# Shaping an antibody interface on the BAZ1A bromodomain

The antibody covered a surface made mostly of loops on the bromodomain of BAZ1A (UniProt Q9NRL2). One long stretch offered a tryptophan, prolines and aliphatic side chains interspersed with lysines, while a neighbouring loop and helix added polar and acidic groups. All structures and binding outcomes described here were computed, with no experimental measurement behind them.

Target sequence: GGVHELSAFEQLVVELVRHDDSWPFLKLVSKIQVPDYYDIIKKPIALNIIREKVNKCEYKLASEFIDDIELMFSNCFEYNPRNTSEAKAGTRLQAFFHIQAQKL

Starting antibody variable domains: VH: QVQLVESGGGVVQPGRSLRLSCAASGFTFSSYAMHWVRQAPGKGLEWVAVISYEGSDKYSVDSVKGRFTISRDNSKNTLFLQMNSLRAEDTAVYYCARIPYYSRGTYFDPWGQGTTVTVSS VL: QSVLTQPPSVSAAPGQKVTISCSGSSSNIGYEYVSWYQQLPGTAPKLLIYENNKRPSGIPDRFSGSKSGTSTTLGITGLQTGDEADYYCATWDDSLSGYVFGGGTKLTVL

Predicted complex (target, then binder):
């Protein structure tokens, strides 16, 4: 939990944002675009929010940061059937995240 | 067969009101967000409004906000557009359209055949 | 002025190939799926392409879609006189919080 650990969280979030499969996760799902989303997903989260929490030093433990990232993927798989482009992107980005998170 | 049929169009003077209806059949209407899209004579398509599957969330473009209200009656498989304070620029063919249930909602399928609204003095 | 820019018209002979471009921005095509619609004279629009490049059942493979950056293209090969129609691209625009259509392209088959 120091400045060094927060720099690592920032670097990891930047790598996730740069990944080709980040597009479903960059920002919160629009209620106008997907009107039923927030009836199903009660703890919404996205990469822009996680990055802001890192910038504001809101993560005290690496597990808290990892939990938010995993929540992001869990929401994707809960809302989207497996055959959707969103779920497939989520699967690939989560695999990339697991590799990168080993460095924490 | 999936079908959407609009009705309620007509010729009205500016400032008057009309209510459009869209009858849905061939699919579970209550499972889908529904939309209105309009097309002025000789012009392109313009998205107008959306309503969530249970009717609790409604949104419309700025040009009609405060004047048009989208609504639905799921027990009758019917979508509505209440159009108040009509203006000449609201003259168009009005289509109802569906966005598929399980996607990010970036495409319309099917479309109704449209109902014509003409606003003129 | 449409948020999505399409050429107003294109033309080609029967049997030829034509492409119709659609240019947008990072608030729409750059992040969002694109769909394409065919509107035959006097009829309602019909879905032609969804999720950038997928065809619904019943649409022949001579219709194709592609996306690169903030632009998308509809390709039509083996042109037939029945392909004469207006063609519209569409997508979600995050900055406007709404769906946007291109201005439409009239295809003439000579």
């Amino acid at each position: 939990g120091g400045v060094h650990e927060l720099s690592a969280f920032e670097q990891l979030v930047v790598e996730l944002v740069r990944h080709d499969d980040s597009w479903p996760f960059l920002k919160l799902v629009s209620k106008i675009q997907v009107p039923d989303y927030y009836d199903i997903i009660k703890k919404p989260i996205a990469l822009n929010i996680i990055r802001e929490k890192v910038n504001k030093c809101e993560y005290k433990l690496a597990s808290e940061f990892i939990d938010d990232i995993e929540l992001m993927f869990s929401n994707c798989f809960e809302y989207n059937p497996r055959n959707t482009s969103e779920a497939k992107a989520g699967t690939r980005l989560q695999a990339f995240f697991h590799i990168q998170a080993q460095k924490l | 067969q999936v079908q959407l049929v609009e009705s309620g169009g007509g010729v009205v003077q500016p400032g008057r009101s009309l209510r459009l209806s869209c009858a849905a059949s061939g699919f579970t209407f209550s499972s889908y967000a529904m939309h209105w899209v309009r097309q002025a004579p000789g012009k392109g398509l313009e998205w107008v409004a959306v309503i969530s599957y249970e009717g609790s969330d409604k949104y419309s473009v700025d040009s009609v906000k405060g004047r048009f209200t989208i609504s639905r009656d799921n027990s009758k498989n019917t979508l509505f557009l209440q159009m108040n304070s009509l203006r000449a620029e609201d003259t168009a063919v009005y289509y109802c359209a569906r966005i598929p249930y399980y996607s990010r909602g970036t495409y319309f399928d099917p479309w109704g055949q449209g109902t014509t609204v003409t606003v003129s003095s | 002025q449409s948020v999505l820019t399409q050429p107003p018209s294109v033309s080609a002979a029967p049997g030829q190939k034509v492409t119709i471009s659609c240019s947008g921005s990072s608030s729409n095509i750059g992040y969002e799926y694109v769909s394409w619609y065919q509107q035959l004279p006097g009829t309602a629009p019909k879905l032609l392409i969804y999720e950038n490049n997928k065809r619904p059942s019943g649409i022949p493979d001579r219709f194709s879609g592609s996306k690169s950056g903030t632009s998308t293209t509809l390709g039509i090969t083996g042109l037939q006189t029945g392909d004469e129609a207006d063609y519209y691209c569409a997508t979600w625009d995050d900055s406007l919080s709404g769906y946007v259509f291109g201005g439409g392209t009239k295809l003439t088959v000579l």

The prefixes H: and L: mark the antibody's heavy and light chains, and unprefixed residues belong to the target. Numbering is sequential along each chain, and CDRs are the antibody's binding loops. Each design was made from the parent sequence, meaning the best one so far.

## The CDR-L2 and CDR-H2 edges

The first design changed E to H at position L:51, where the glutamate had hydrogen-bonded to S85. The model indicated that binding was probably impaired. The histidine found no lasting contact and the antibody shifted on the target, suggesting that the bond had helped position it. The glutamate stayed.

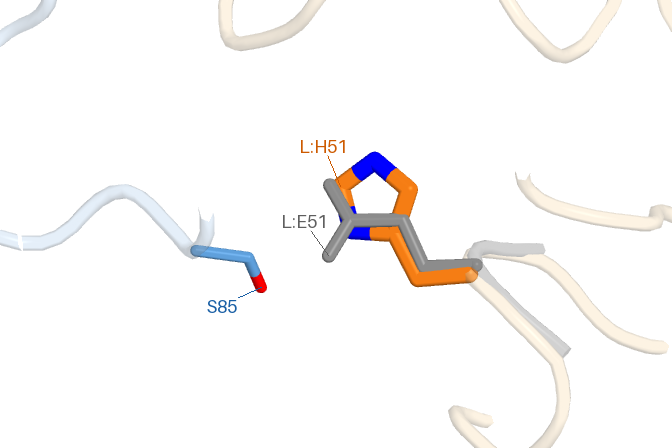
E to H at position L:51 is shown with S85, with the old side chain gray, the new one orange and the target blue. These views use one predicted model apiece and draw its polar contacts as dashes; some don't hold up in repeat predictions, and the text doesn't count them.

Next came S to K at position H:56, whose serine had no stable contact with the target. This design was expected to bind more avidly than the parent sequence, and replaced it. The lysine made no stable contact either, although H:Y53 gained a backbone hydrogen bond with D36, so the benefit may have been indirect.

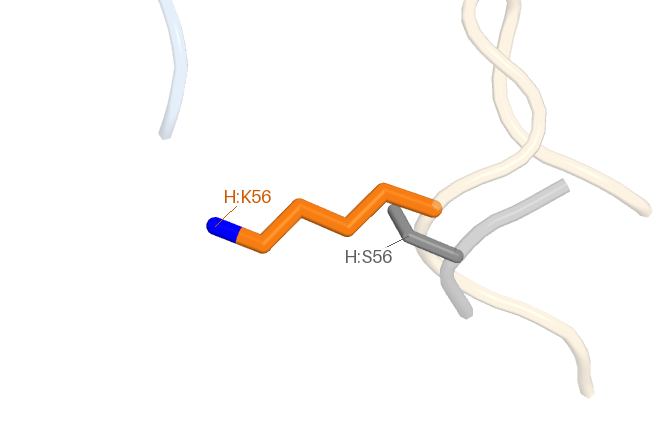
S to K at position H:56 is shown, with no target residue near enough to draw.

## The light chain around W23, L26 and K27

One design combined Y to F at position L:33 with G to A at position L:98. The tyrosine had rested against W23, and the glycine had no regular partner. Predicted engagement intensified, and both substitutions were kept. Phenylalanine still met W23, while alanine stayed out of contact. The hydroxyl seemed dispensable and alanine may have stiffened its loop, but neither substitution could be credited alone.

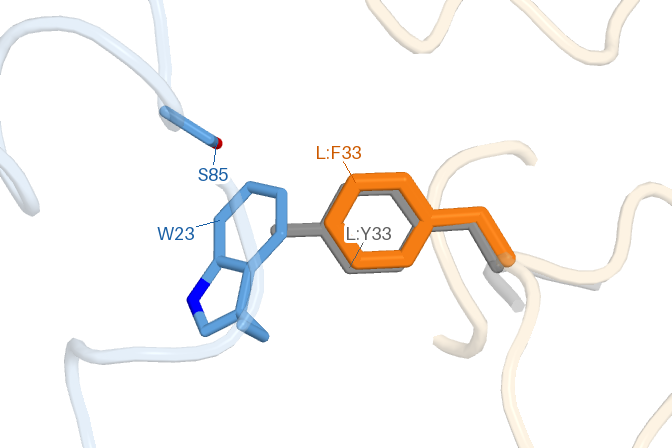
Y to F at position L:33 is shown with W23 and S85.

Y to N at position L:31 was then combined with two reversals, F to Y at position L:33 and A to G at position L:98. L:Y31 had lain against L26 and K27, L:F33 against W23, and L:A98 against no target residue. The combination was predicted to hurt binding and was dropped. Asparagine lost both contacts, whereas the restored residues behaved as before. Losing the ring plausibly mattered, though the design also undid the preceding gain.

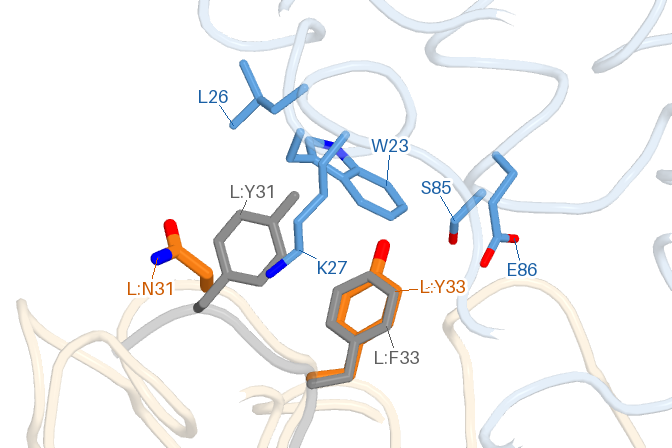
F to Y at position L:33 and Y to N at position L:31 are shown with W23, L26, K27, S85 and E86.

Another design paired E to R at position H:54, which had grazed D36, with Y to E at position L:31, replacing the ring on L26 and K27. The modelled interaction kept about the strength of the parent sequence, which was retained. Arginine also only grazed D36, while L:E31 formed a salt bridge with K27. That charge pairing may have compensated for the lost packing.

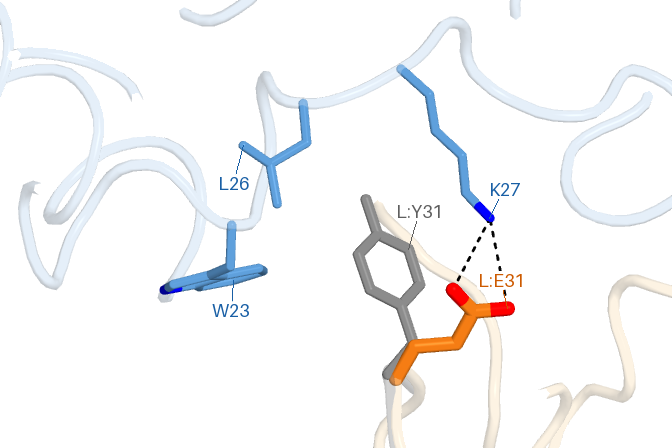
Y to E at position L:31 is shown with W23, L26 and K27.

## CDR-H3 beside E86

G to A at position H:105 added a methyl group to a residue that had just brushed E86. It was predicted to preserve affinity and was not adopted. Alanine's contact was equally marginal, and gains elsewhere may have been offset by the loss of the backbone hydrogen bond between H:Y53 and D36.

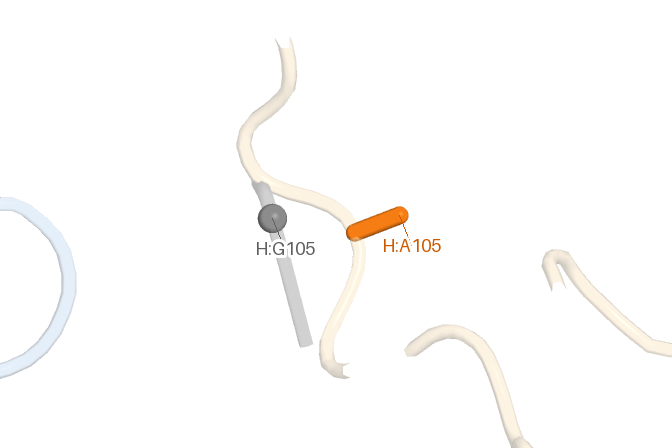
G to A at position H:105 is shown, with no target residue near enough to draw.

R to S at position H:104 replaced an arginine that had packed against W23 and E86 and made hydrogen bonds involving backbone atoms with P24 and E86. The model reported impaired binding, so arginine stayed. Serine still touched W23 and hydrogen-bonded to E86, but lost the P24 bond and the packing on E86. Although H:Y102 took up a bond to P24, serine was probably too short to span the two parts of the site.

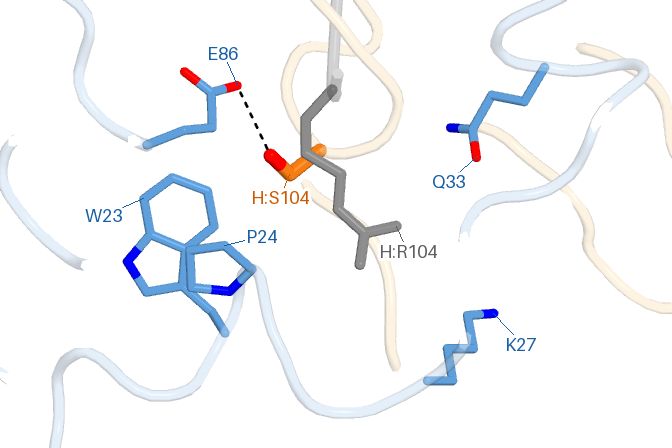
R to S at position H:104 is shown with W23, P24, K27, Q33 and E86.

## The heavy chain around K31, D36 and Y79

D to E at position H:57 came with Y to S at position H:101. The aspartate had formed a salt bridge with K31 near the like-charged D39, and the tyrosine had leaned on Y79. The computed interaction gained strength, and both substitutions entered the parent sequence. Glutamate kept the bridge and added packing on K31 and P35, while serine lost contact with Y79. Either longer reach at H:57 or less bulk in CDR-H3 could have been responsible.

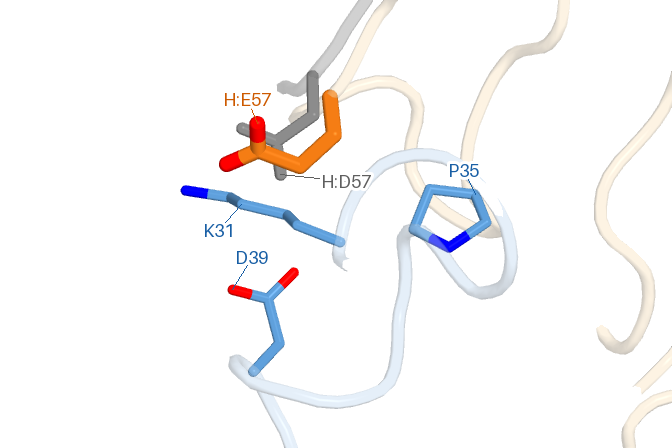
D to E at position H:57 is shown with K31, P35 and D39.

Y to A at position H:53 trimmed a residue that had both packed against D36 and made a backbone hydrogen bond with it. Affinity was predicted to be preserved, and tyrosine was retained. Alanine lost the packing but kept the bond, suggesting that the ring was not essential.

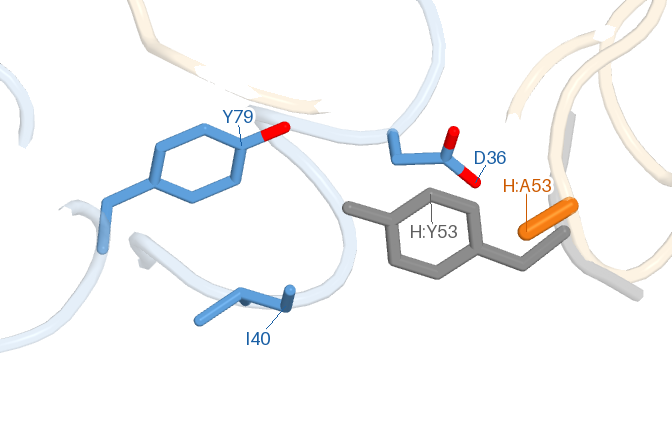
Y to A at position H:53 is shown with D36, I40 and Y79.

## CDR-L3 and CDR-H3 around I32 and Q33

Y to H at position H:107 was paired with S to D at position L:97. The tyrosine had no persistent target contact, and the serine had skimmed I32. The model returned essentially unaltered binding, and neither was kept. Histidine remained out of contact and aspartate settled against I32, but H:E57 lost its hold on K31 and P35, possibly cancelling any gain.

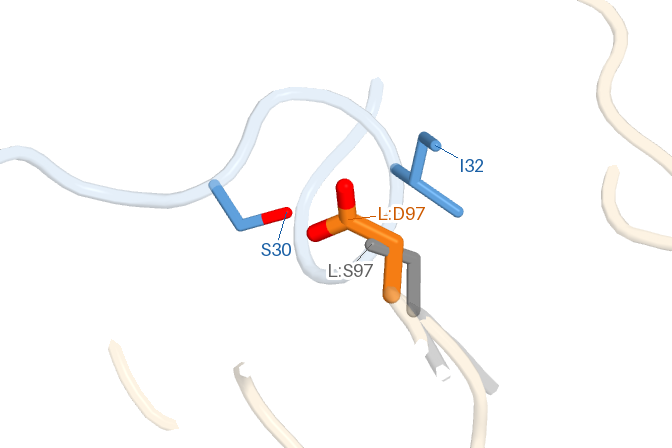
S to D at position L:97 is shown with S30 and I32.

S to D at position L:97 was also made alone, again replacing the serine that skimmed I32. This design was expected to bind about as avidly as the parent sequence and was set aside. Aspartate packed against I32 and hydrogen-bonded to S30, yet the bridge from H:E57 to K31 disappeared again. The new contacts appeared to come at the expense of an existing one.

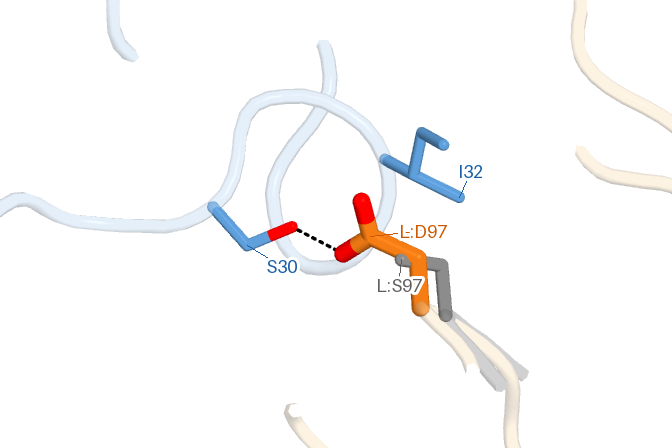
The single substitution S to D at position L:97 is shown with S30 and I32.

G to A at position H:105 then recurred, in a parent sequence where the glycine had no stable contact. Predicted engagement intensified slightly, and alanine was carried forward. It made a backbone hydrogen bond with Q33, while H:S103 gained packing on Y37 and Y79 and H:R104 bonded to the P24 backbone. Alanine restricts backbone motion and may have settled the loop. Its earlier neutrality suggested that this depended on the intervening substitutions at H:57 and H:101.

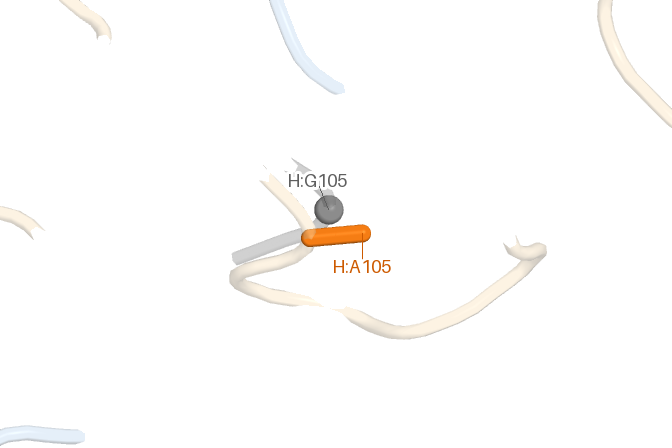
G to A at position H:105 is shown without target residues, none being close enough.

## CDR-H2 and the light-chain rim

E to D at position H:57 shortened the side chain that had packed on K31 and P35 and formed a salt bridge with K31. The substitution was computed to be neutral for binding, so glutamate remained. Aspartate lost the packing but kept the bridge, implying that the extra length contributed little here.

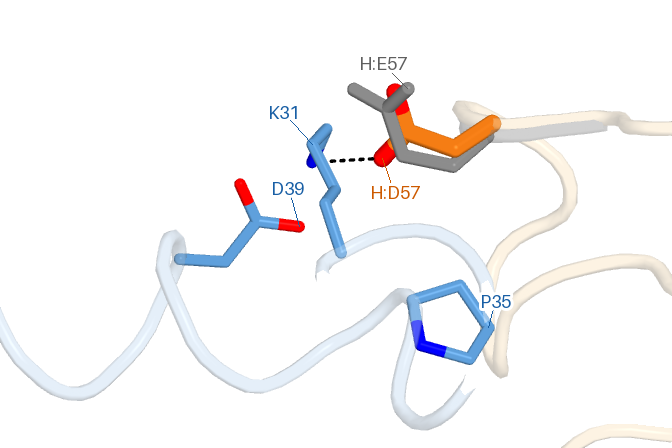
E to D at position H:57 is shown with K31, P35 and D39.

Y to H at position H:53 accompanied T to H at position H:106. The tyrosine had held D36 through packing and a backbone hydrogen bond, and the threonine had lightly touched Q33. The predicted interaction kept its strength, and the parent sequence stood. H:H53 retained both contacts and added a hydrogen bond to D36, while H:H106 found no partner. Packing lost by H:Y59 and H:S103 may have balanced the new bond.

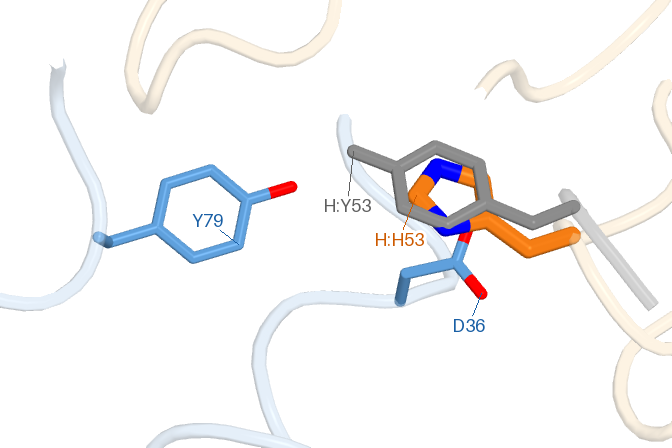
Y to H at position H:53 is shown with D36 and Y79.

I to K at position H:99 came with E to H at position L:32. The isoleucine had no consistent contact, and the glutamate had only grazed K27 and Q33. The pair was predicted to preserve affinity and was not kept. Lysine brushed Q33 and V34, and histidine brushed Q33, contacts probably too slight to matter much.

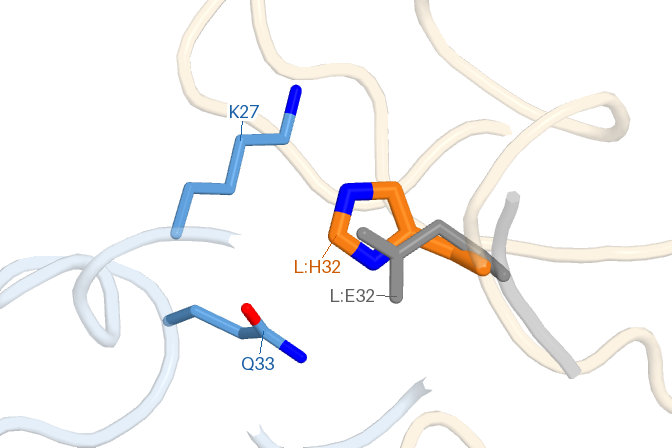
E to H at position L:32 is shown with K27 and Q33.

A further design joined E to S at position H:54, E to D at position H:57 and Y to N at position L:31. H:E54 had skimmed D36, H:E57 had engaged K31 and P35, and L:Y31 had covered L26 and K27 while hydrogen-bonding to the W23 backbone. The model showed impaired binding, and the design was discarded. Serine grazed D39 and aspartate kept the K31 bridge, but asparagine again lost contact. L:31 was the likeliest cause, although that substitution was never tested alone.

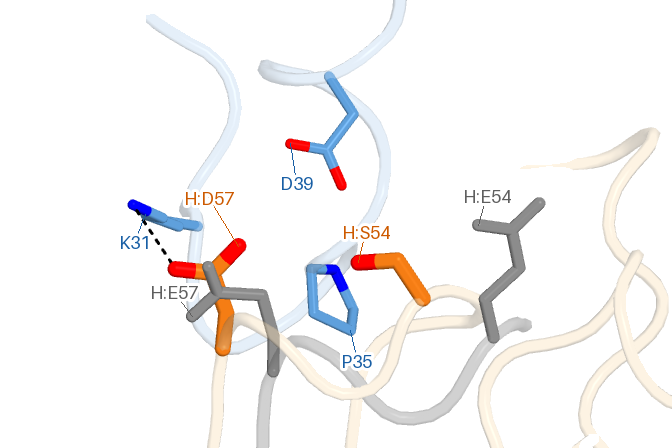
E to D at position H:57 and E to S at position H:54 are shown with K31, P35 and D39.

E to D at position H:57 was next paired with E to H at position L:32, replacing one glutamate that held K31 and P35 and another at the fringe of K27 and Q33. This design was expected to bind more avidly and became the parent sequence. Aspartate kept the salt bridge, histidine brushed Q33, and L:Y99 gained packing on Q33. Both substitutions and that packing had appeared in neutral designs, so the contacts did not explain the gain.

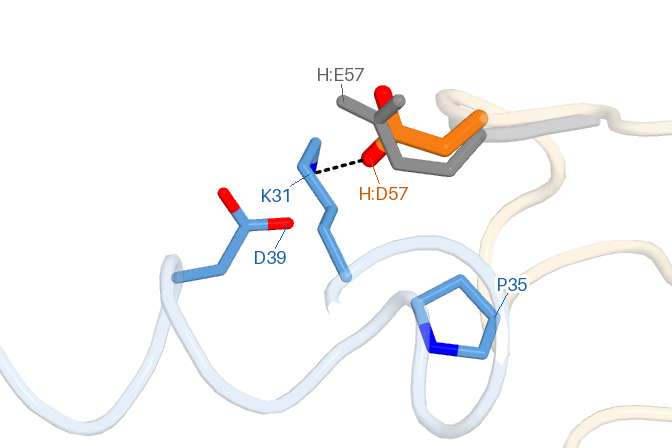
E to D at position H:57 is shown beside K31, P35 and D39.

E to H at position L:51 was repeated in this background, where the glutamate still hydrogen-bonded to S85. Predicted engagement waned, and glutamate was retained. Histidine scarcely reached S85. Together with the earlier, less certain result, this suggested that a carboxylate was the better hydrogen-bond partner for that serine.

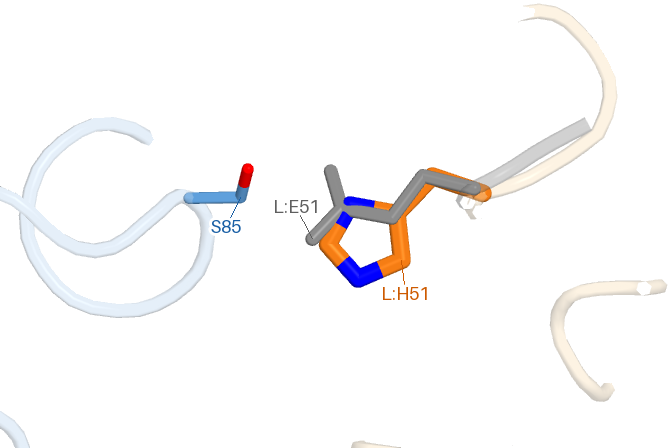
E to H at position L:51 is shown with S85.

## The whole interface

The best design overall was the one produced by pairing H:D57 with L:H32: VH: QVQLVESGGGVVQPGRSLRLSCAASGFTFSSYAMHWVRQAPGKGLEWVAVISYEGKDKYSVDSVKGRFTISRDNSKNTLFLQMNSLRAEDTAVYYCARIPSYSRATYFDPWGQGTTVTVSS VL: QSVLTQPPSVSAAPGQKVTISCSGSSSNIGYHFVSWYQQLPGTAPKLLIYENNKRPSGIPDRFSGSKSGTSTTLGITGLQTGDEADYYCATWDDSLSAYVFGGGTKLTVL

It was predicted to bind far better than the starting antibody, and its interface was modelled with confidence. It carried H:K56, H:S101, H:A105, L:H32, L:F33 and L:A98, with H:57 back at its original aspartate.

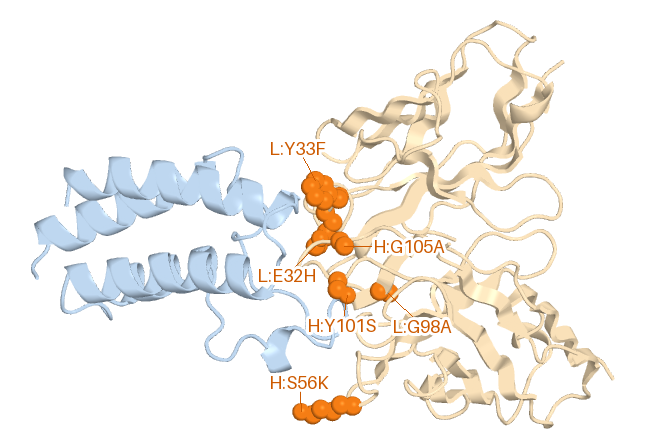
The final complex is shown with the target pale blue, the antibody pale orange and side chains that differ from the start as orange spheres.

The predictions favored a long arginine at H:104 reaching from W23 and P24 to E86, and a glutamate at L:51 bonding to S85. They also favored aromatic rings at L:31, against L26 and K27, and at L:33, against W23, although glutamate at L:31 was tolerated in one paired design. Either acidic residue at H:57 could pair with K31. Small residues at H:101 and H:105 appeared to suit CDR-H3, while H:53 accepted varied side chains. H:Y59, L:W92 and L:Y99 lay along the stretch from K31 to P35, and L:D94 paired with K27, but these were never varied.

The models argued against serine at H:104, histidine at L:51 and probably asparagine at L:31. They also gave little reward for new contacts that displaced existing ones, and a substitution that was neutral in one parent sequence could be favored in another.